# An antibody Fv against a halobacterial output domain

The binder covers a mixed surface on a halobacterial output domain-containing protein, where short helices and their connecting loops present acidic side chains beside a hydrophobic, tyrosine-bearing patch. All structures here are computed, and every binding outcome is inferred from them without measurement.

Target: MSPSTNGLDEDDRVGYDPTTNTYHNQIAREDSDSLCVTIIMTVSAVTGQEPYAMEPLYSVLDPDALEACILHERKDSVQVSFSYEGCTVTIAGSGEITVQPEK

Starting Fv: VH: EVQLVESGGGLVQPGGSLRLSCAASGFTSSQPISHWVRQSPGKGLEWVARINAKYGVIRYADSVKGRFTISADTSKNTAYLQMNSLRAEDTAIYYCSRSNPAPYYGLDYWGQGTLVTVSS VL: DIQMTQSPILLSASVGDRVTITCRASQDVIFNLAWYQQRTNGSPRLLIYSISNRASGVPSRFSGSRSGTDFTLTISSLQPEDIADYYCQQSLQYPYTFGAGTKVEIK

Co-folded model of the target and the binder:
């Protein structure tokens, strides 16, 4: 466990589930502005890459489109999944972010 | 050949209203995000609002929430800023800007600015 | 809000000098840091985005770098046309915020 992988905000801690080999993070509904940064920081923690060395998130999705999907009043019934930096990233309407290395 | 032109600035009394327009030409779909940024002699540059009209994603600075409304007419390639309940501290040059949806590409394009003066 | 603190506020240098402007963020901005140039009576112009990438048409004498939450704009050899105000800006968290600016002049 690496509670401060890149030495960023204290709220960027990433949990690991060994039974599913997945890494987890969460955003609050009221913090929708932080969705993209939380995705980047979670994937950075999983891969060990510095955020500024990573592929820009825009190259794989439109951040505003993603936010629009997540802000629907469809709580846990909506999920968005995509590949990013060799990981499968899943975002739930609850604000749960799940990252799974694809190897 | 990319061009942004602001209009609608002027002198207005406190409590008044004003509508700014930003007409864009020469743009491709890669810079769809419209911003308003203002600049005053004492306060420097202050981001005001942005809109992605395609997805309905709008954001405001706290200082203007509830008073200003950003909108866009994509058929005219024009963004607007409706400013209500104006205060003296809203006096500034207002720039429109266009950017990529990814904010880390910065504010690529800027208009010439339009002056708003709020004074009795 | 993320505060962007620029230094120096005023920088006087000679043509050909290496000029360095620093911007400190009150918290990490990842790579969401840009630099703008504004000449007298002009609009802001994007110089550097994502810390170190030059915008189109920006001369190679301009460069950006980072050390932690300290960001640096460097002009390797100051030219007369570089007389302007320079601003850093973070775009990680709303509201987007700018530094107070650095005025660069020829002494």
């Amino acid at each position: 466990m690496s509670p401060s992988t890149n030495g960023l905000d204290e709220d960027d801690r990433v949990g690991y589930d060994p039974t599913t080999n997945t890494y987890h993070n969460q955003i609050a509904r009221e913090d929708s502005d932080s969705l993209c940064v939380t995705i980047i920081m979670t994937v950075s923690a999983v891969t060990g890459q510095e955020p500024y060395a990573m592929e820009p998130l825009y190259s794989v999705l439109d951040p505003d489109a993603l936010e629009a999907c997540i802000l629907h009043e469809r709580k846990d019934s909506v999920q968005v999944s995509f590949s990013y930096e060799g990981c499968t990233v899943t975002i739930a309407g609850s604000g749960e972010i799940t990252v799974q290395p694809e190897k | 050949e990319v061009q942004l032109v602001e209009s609608g600035g002027g002198l207005v009394q406190p409590g008044g209203s004003l509508r700014l327009s930003c007409a864009a030409s020469g743009f491709t779909s890669s810079q769809p995000i419209s911003h308003w940024v203002r600049q005053s002699p004492g306060k420097g540059l202050e981001w005001v609002a942005r809109i992605n009209a395609k997805y309905g994603v709008i954001r405001y600075a706290d200082s203007v929430k509830g008073r200003f409304t950003i909108s866009a007419d994509t058929s005219k390639n024009t963004a607007y800023l409706q400013m209500n309940s104006l205060r003296a501290e809203d006096t500034a040059i207002y720039y429109c800007s266009r950017s990529n949806p990814a904010p880390y590409y910065g504010l690529d394009y800027w208009g010439q600015g339009t002056l708003v003066t709020v004074s009795s | 809000d993320i505060q962007m603190t620029q230094s120096p506020i005023l920088l006087s240098a000679s043509v050909g000098d290496r000029v360095t402007i620093t911007c400190r963020a009150s918290q990490d901005v990842i790579f969401n840091l840009a630099w703008y140039q504004q000449r007298t009576n002009g609009s802001p112009r994007l110089l550097i985005y994502s810390i170190s990438n030059r915008a189109s048409g920006v001369p190679s004498r301009f460069s950006g770098s980072r050390s932690g939450t300290d960001f640096t704009l460097t002009i390797s050899s100051l030219q007369p046309e570089d007389i302007a105000d320079y601003y850093c800006q973070q775009s990680l968290q709303y509201p987007y915020t700018f530094g107070a600016g650095t005025k660069v002049e020829i002494k």

HC and LC mark binder heavy- and light-chain residues, numbered sequentially along each chain; unprefixed residues belong to the target. Initially, the HC addresses D33, D64, E67 and Y58, while the LC rests mainly on V37, M41, P51 and Y52. Each round is compared with the reference, the best design so far.

## Round 1: HC S50, I101

When introduced together, HC R to S at position 50 and P to I at position 101 severely impair predicted binding. Serine cannot reproduce the HC R50 salt bridge with D64, and isoleucine replaces a rigid CDR-H3 proline that lay against D62. No reliable pose emerges.

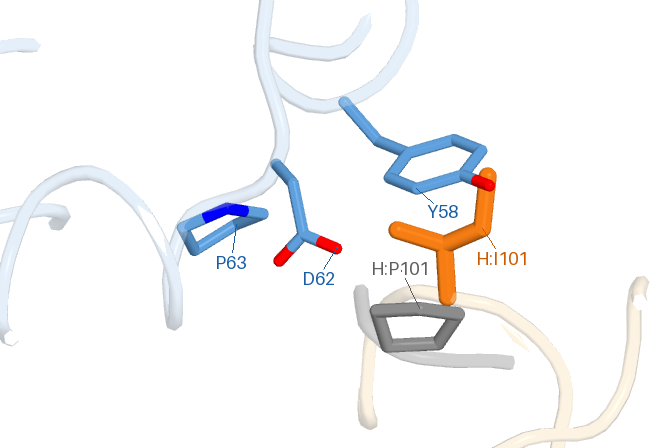
HC P to I at position 101, overlaid on the reference pose near Y58, D62 and P63 (old side chain gray, new orange, target blue). Throughout, dashed lines are the polar contacts of just the one model drawn; the description keeps to bonds found in a majority of the models.

## Round 2: HC Y50, Y102

Carrying HC R to Y at position 50 and A to Y at position 102, the binder forms a far weaker predicted interaction and cannot be placed confidently. The charge facing D64 is again removed, while a large ring replaces the methyl against Y58. Both rounds suggest a need for arginine, although neither isolates it.

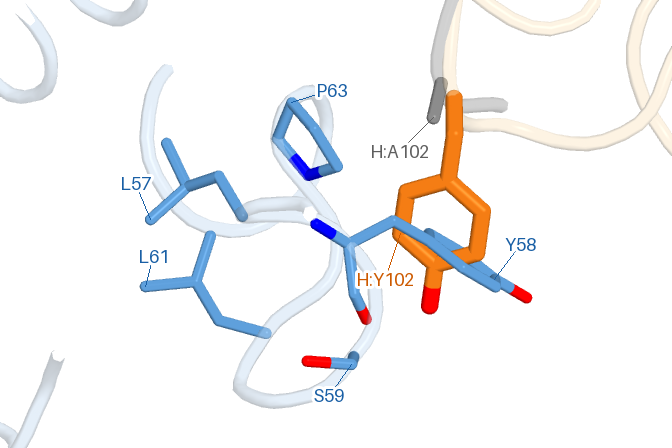
HC A to Y at position 102, overlaid on the reference pose near L57, Y58 and P63.

## Round 3: HC N56, LC Y31

Against the reference, HC G to N at position 56 with LC F to Y at position 31 holds a large predicted advantage. HC position 56 makes no stable contact either way. In CDR-L1, phenylalanine lay on P51 and Y52, whereas tyrosine meets P56 and Y58 and hydrogen-bonds to the L57 backbone. Its hydroxyl plausibly anchors the ring, though its contribution is not isolated. Both mutations are carried forward.

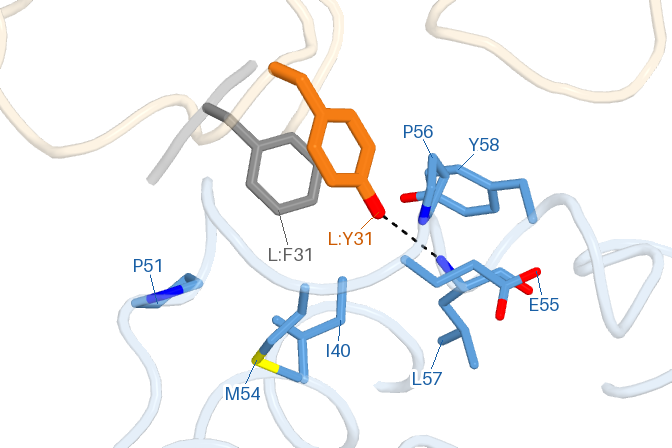
LC F to Y at position 31, with P51, P56, L57 and Y58.

## Round 4: HC D31, K101, S102

With HC Q to D at position 31, P to K at position 101 and A to S at position 102, the target is predicted to be engaged better. HC S102 adds P63 to the existing Y58 contact, and LC Y31 gains Y52, although HC P103 leaves Y58. HC D31 makes no steady contact, and HC K101, like the proline, only grazes D62 and P63. The gain may reflect a resettled CDR-H3, and all three mutations join the reference.

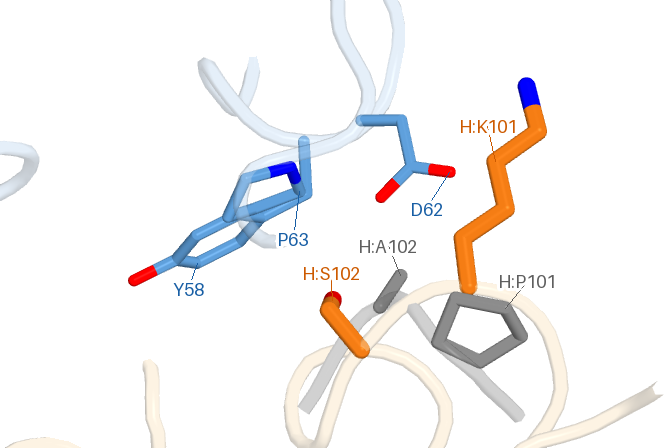
HC A to S at position 102 and P to K at position 101, with Y58, D62 and P63.

## Round 5: HC F33, I52, H59, F104

Given HC I to F at position 33, N to I at position 52, R to H at position 59 and Y to F at position 104, predicted binding drops sharply, leaving no dependable pose. Isoleucine cannot supply the HC N52 hydrogen bond to D64, and the shorter, largely neutral histidine poorly replaces salt bridges with D33 and E67. Added bulk near D64 and a lost hydroxyl near Y58 may also contribute.

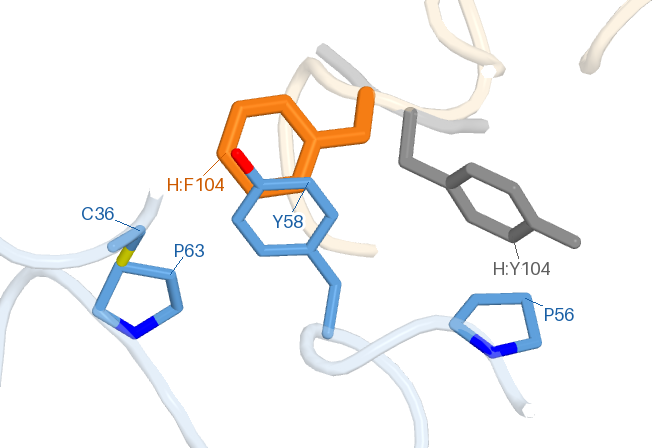
HC Y to F at position 104, overlaid on the reference pose near P56 and Y58.

## Round 6: HC R55, W105; LC L28

Following HC Y to R at position 55, HC Y to W at position 105 and LC D to L at position 28, the complex shows greatly impaired predicted binding. HC R55 keeps D64 and A65 but loses A68, and LC I30 leaves M41. HC W105 gains packing on Y58 and S59, LC L28 reaches Y52, and LC S50 hydrogen-bonds to Y58. With such gains, the contacts do not readily explain the decline.

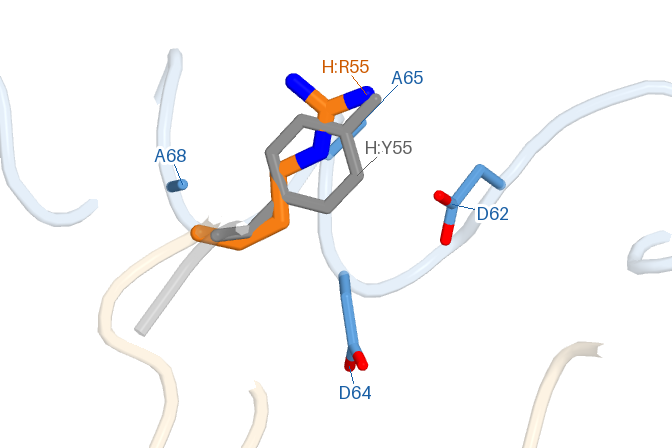
HC Y to R at position 55, with D64, A65 and A68.

## Round 7: HC Y57, H102, K104; LC Q31

Introducing HC V to Y at position 57, S to H at position 102 and Y to K at position 104, with LC Y to Q at position 31, severely impairs predicted binding. The pose becomes uncertain. Two rings covering P56 and Y58 give way to flexible polar chains, probably a poor match, while larger residues may crowd D64 and P63.

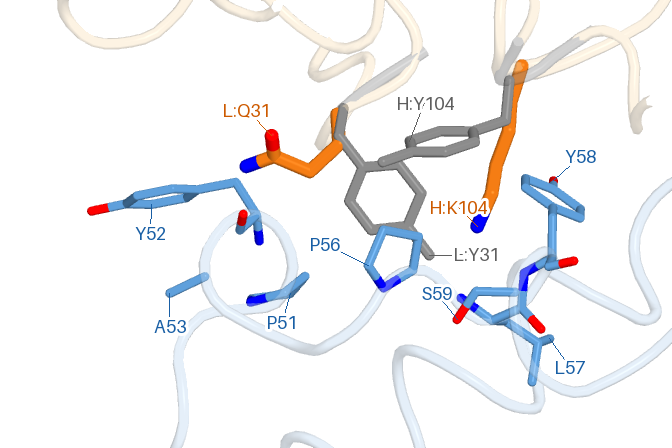
LC Y to Q at position 31 and HC Y to K at position 104, overlaid on the reference pose near P56, L57 and Y58.

## Round 8: HC K55, V104; LC W30

Carrying HC Y to K at position 55, HC Y to V at position 104 and LC I to W at position 30, the binder has a much weaker predicted interaction, with no trustworthy pose. Rings are removed from A65 and A68 and from P56 and Y58. Tryptophan may also be too large where isoleucine fitted against I40, M41 and P51.

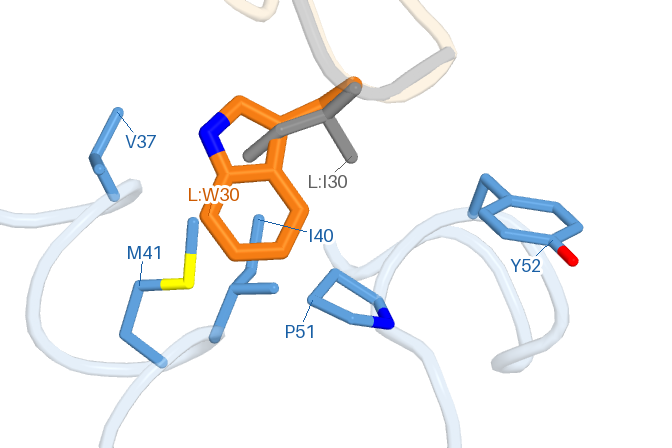
LC I to W at position 30, overlaid on the reference pose near I40, M41 and P51.

## Round 9: LC L30, W92

Against LC I to L at position 30 with L to W at position 92, the reference holds a large predicted advantage. LC L30 keeps P51 but loses I40 and M41, while LC W92 in CDR-L3 extends from V37 onto I40. Both remain hydrophobic, so shape is the likelier difficulty.

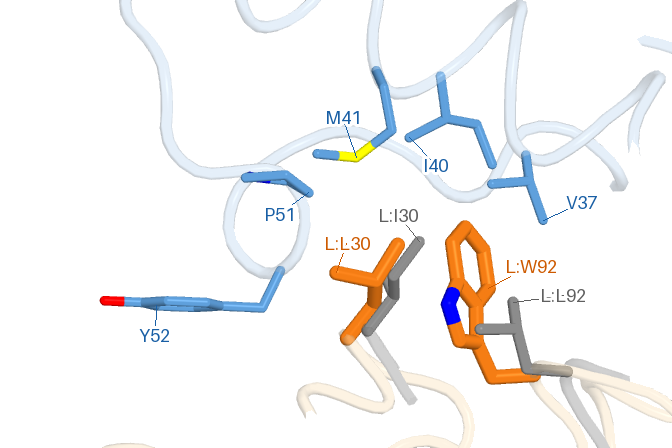
LC I to L at position 30 and L to W at position 92, with V37, I40, M41 and P51.

## Round 10: HC V104, LC W32

With HC Y to V at position 104 and LC N to W at position 32, predicted engagement is far worse. The short valine loses P56 and Y58. Tryptophan reaches I40 and Y58, which asparagine only brushed in the latter case, but LC I30 loses I40 and LC Y31 loses Y58, suggesting that it displaces its neighbors.

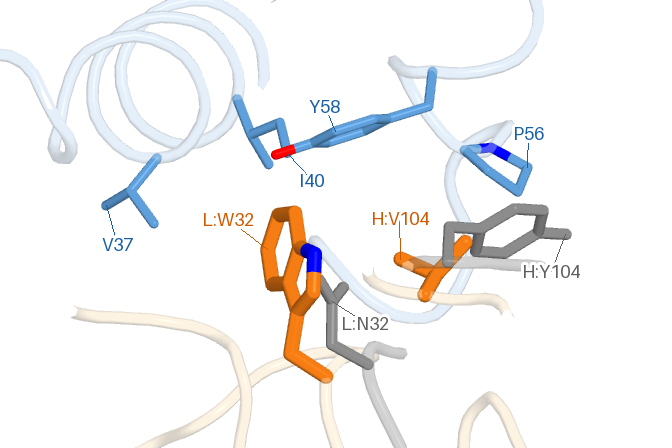
LC N to W at position 32 and HC Y to V at position 104, with I40, P56 and Y58.

## Round 11: HC I29, T30; LC N91, L93

Given HC S to I at position 29 and S to T at position 30, with LC S to N at position 91 and Q to L at position 93, predicted binding rises. None of these positions had steady contacts, and only LC L93 now comes within marginal reach of D33 and V37. The contacts leave the gain unexplained, though loop conformation may matter. All four mutations enter the reference.

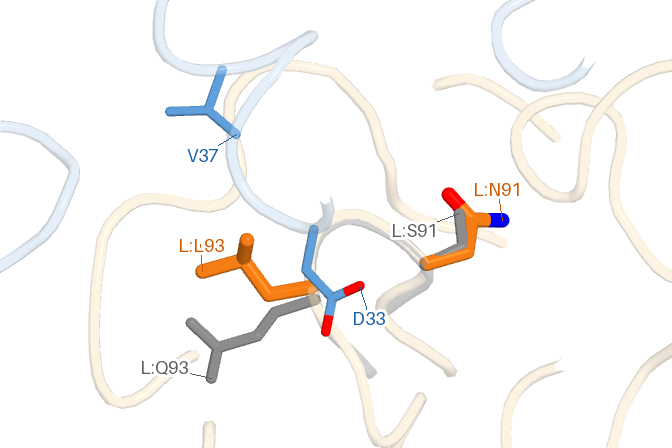
LC Q to L at position 93 and S to N at position 91, with D33 and V37.

## Round 12: LC N28, I29, L30, F31

Following LC D to N at position 28, V to I at position 29, I to L at position 30 and Y to F at position 31, the complex shows much poorer predicted binding. The first two positions stay out of contact, and LC L30 loses Y52. LC F31 loses Y58 and the L57 backbone bond, while LC N32 loses the packing and hydrogen bond it now makes with Y58 in the reference. This supports the hydroxyl's role inferred in round 3.

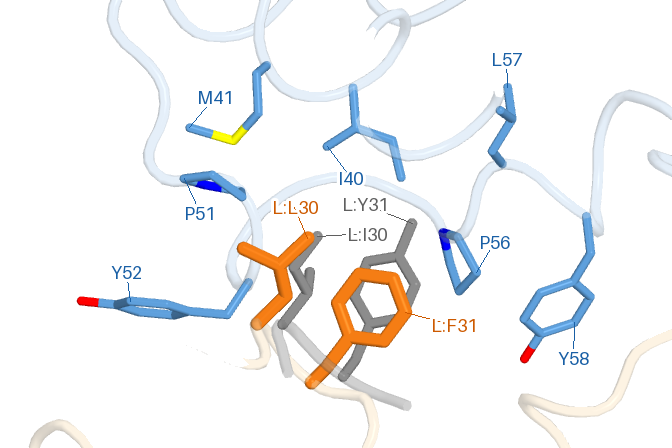
LC Y to F at position 31 and I to L at position 30, with Y52, P56, L57 and Y58.

## Round 13: HC H105, LC F94

When introduced together, HC Y to H at position 105 and LC Y to F at position 94 greatly impair predicted binding. Histidine packs on Y58 but lacks the tyrosine's hydrogen bond to its backbone, perhaps through shorter reach. LC F94 leaves D33. HC S102 gains Y58, but other contacts with A68, E67 and Y58 disappear.

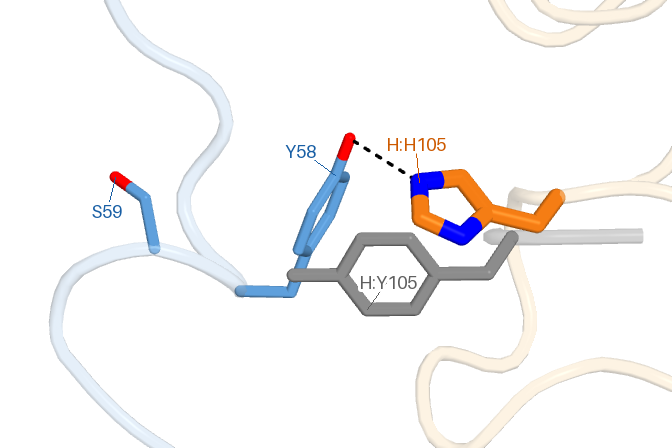
HC Y to H at position 105, with Y58 and S59.

## Round 14: HC G102; LC S28, F94

Carrying HC S to G at position 102, LC D to S at position 28 and LC Y to F at position 94, the binder forms a far weaker predicted interaction. Glycine loses light contact with Y58 and P63, LC position 28 remains unengaged, and LC F94 this time keeps D33. LC R66 gains a hydrogen bond to Y52, but HC V57 leaves E67, and both HC Y105 and LC N32 lose theirs to Y58, possibly because glycine loosens CDR-H3.

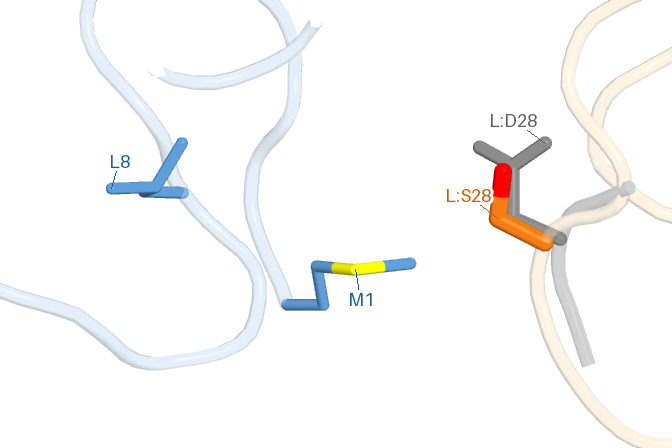
LC D to S at position 28, with M1 and L8.

## Round 15: HC K55, Y57, V104

Against HC Y to K at position 55, V to Y at position 57 and Y to V at position 104, the reference has a large predicted advantage. The pose shifts, taking HC Y57 from D64 and E67 to P56 and Y58, where HC Y104 formerly lay. HC K55 makes no stable contact, HC V104 merely skims D62, and hydrogen bonds to D64 and Y58 are lost. The relocated ring evidently does not compensate.

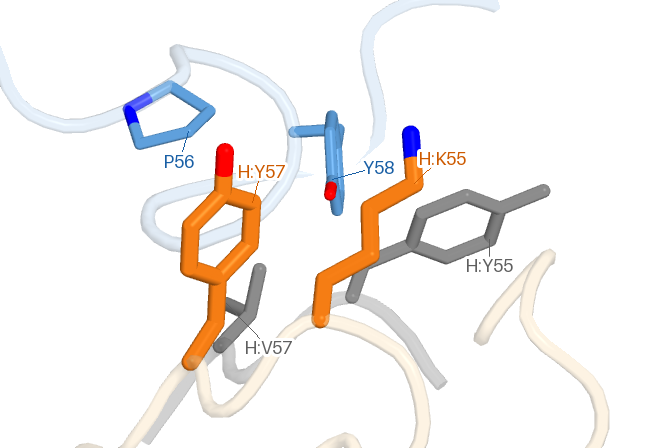
HC V to Y at position 57 and Y to K at position 55, with P56 and Y58 and the old binder overlaid on the new pose.

## What the target asks of a binder

The best design combines the mutations of rounds 3, 4 and 11. It has a confidently modelled interface and is predicted to bind far better than the starting Fv.

Final Fv: VH: EVQLVESGGGLVQPGGSLRLSCAASGFTITDPISHWVRQSPGKGLEWVARINAKYNVIRYADSVKGRFTISADTSKNTAYLQMNSLRAEDTAIYYCSRSNKSPYYGLDYWGQGTLVTVSS VL: DIQMTQSPILLSASVGDRVTITCRASQDVIYNLAWYQQRTNGSPRLLIYSISNRASGVPSRFSGSRSGTDFTLTISSLQPEDIADYYCQQNLLYPYTFGAGTKVEIK

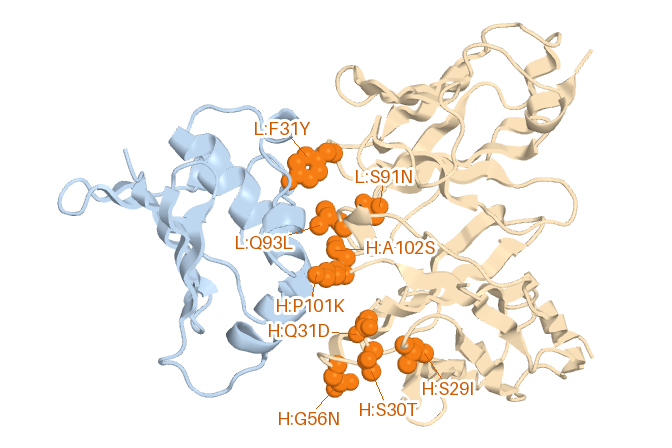
The final complex, with the target pale blue, the binder pale orange and side chains that differ from the start as orange spheres.

Because mutations always come in groups, preferences at single positions remain inferences. On the acidic side, the predictions favor arginines at HC 50 and 59 to pair with D64, D33 and E67, and a hydrogen-bonding asparagine at HC 52, with HC Y55 and HC V57 packing alongside.

Around P56, L57 and Y58, they favor tyrosines at LC 31, HC 104 and HC 105, combining ring packing with backbone hydrogen bonds, supported by the small polar LC N32 and HC S102. The hydrophobic patch from V37 to Y52 appears to suit the moderate size of LC I30 and LC L92, with LC Y94 resting on D33.

The predictions argue against removing these charges, rings or hydroxyls, placing basic residues at HC 55 merely because D64 is near, and adding tryptophan bulk at the interface.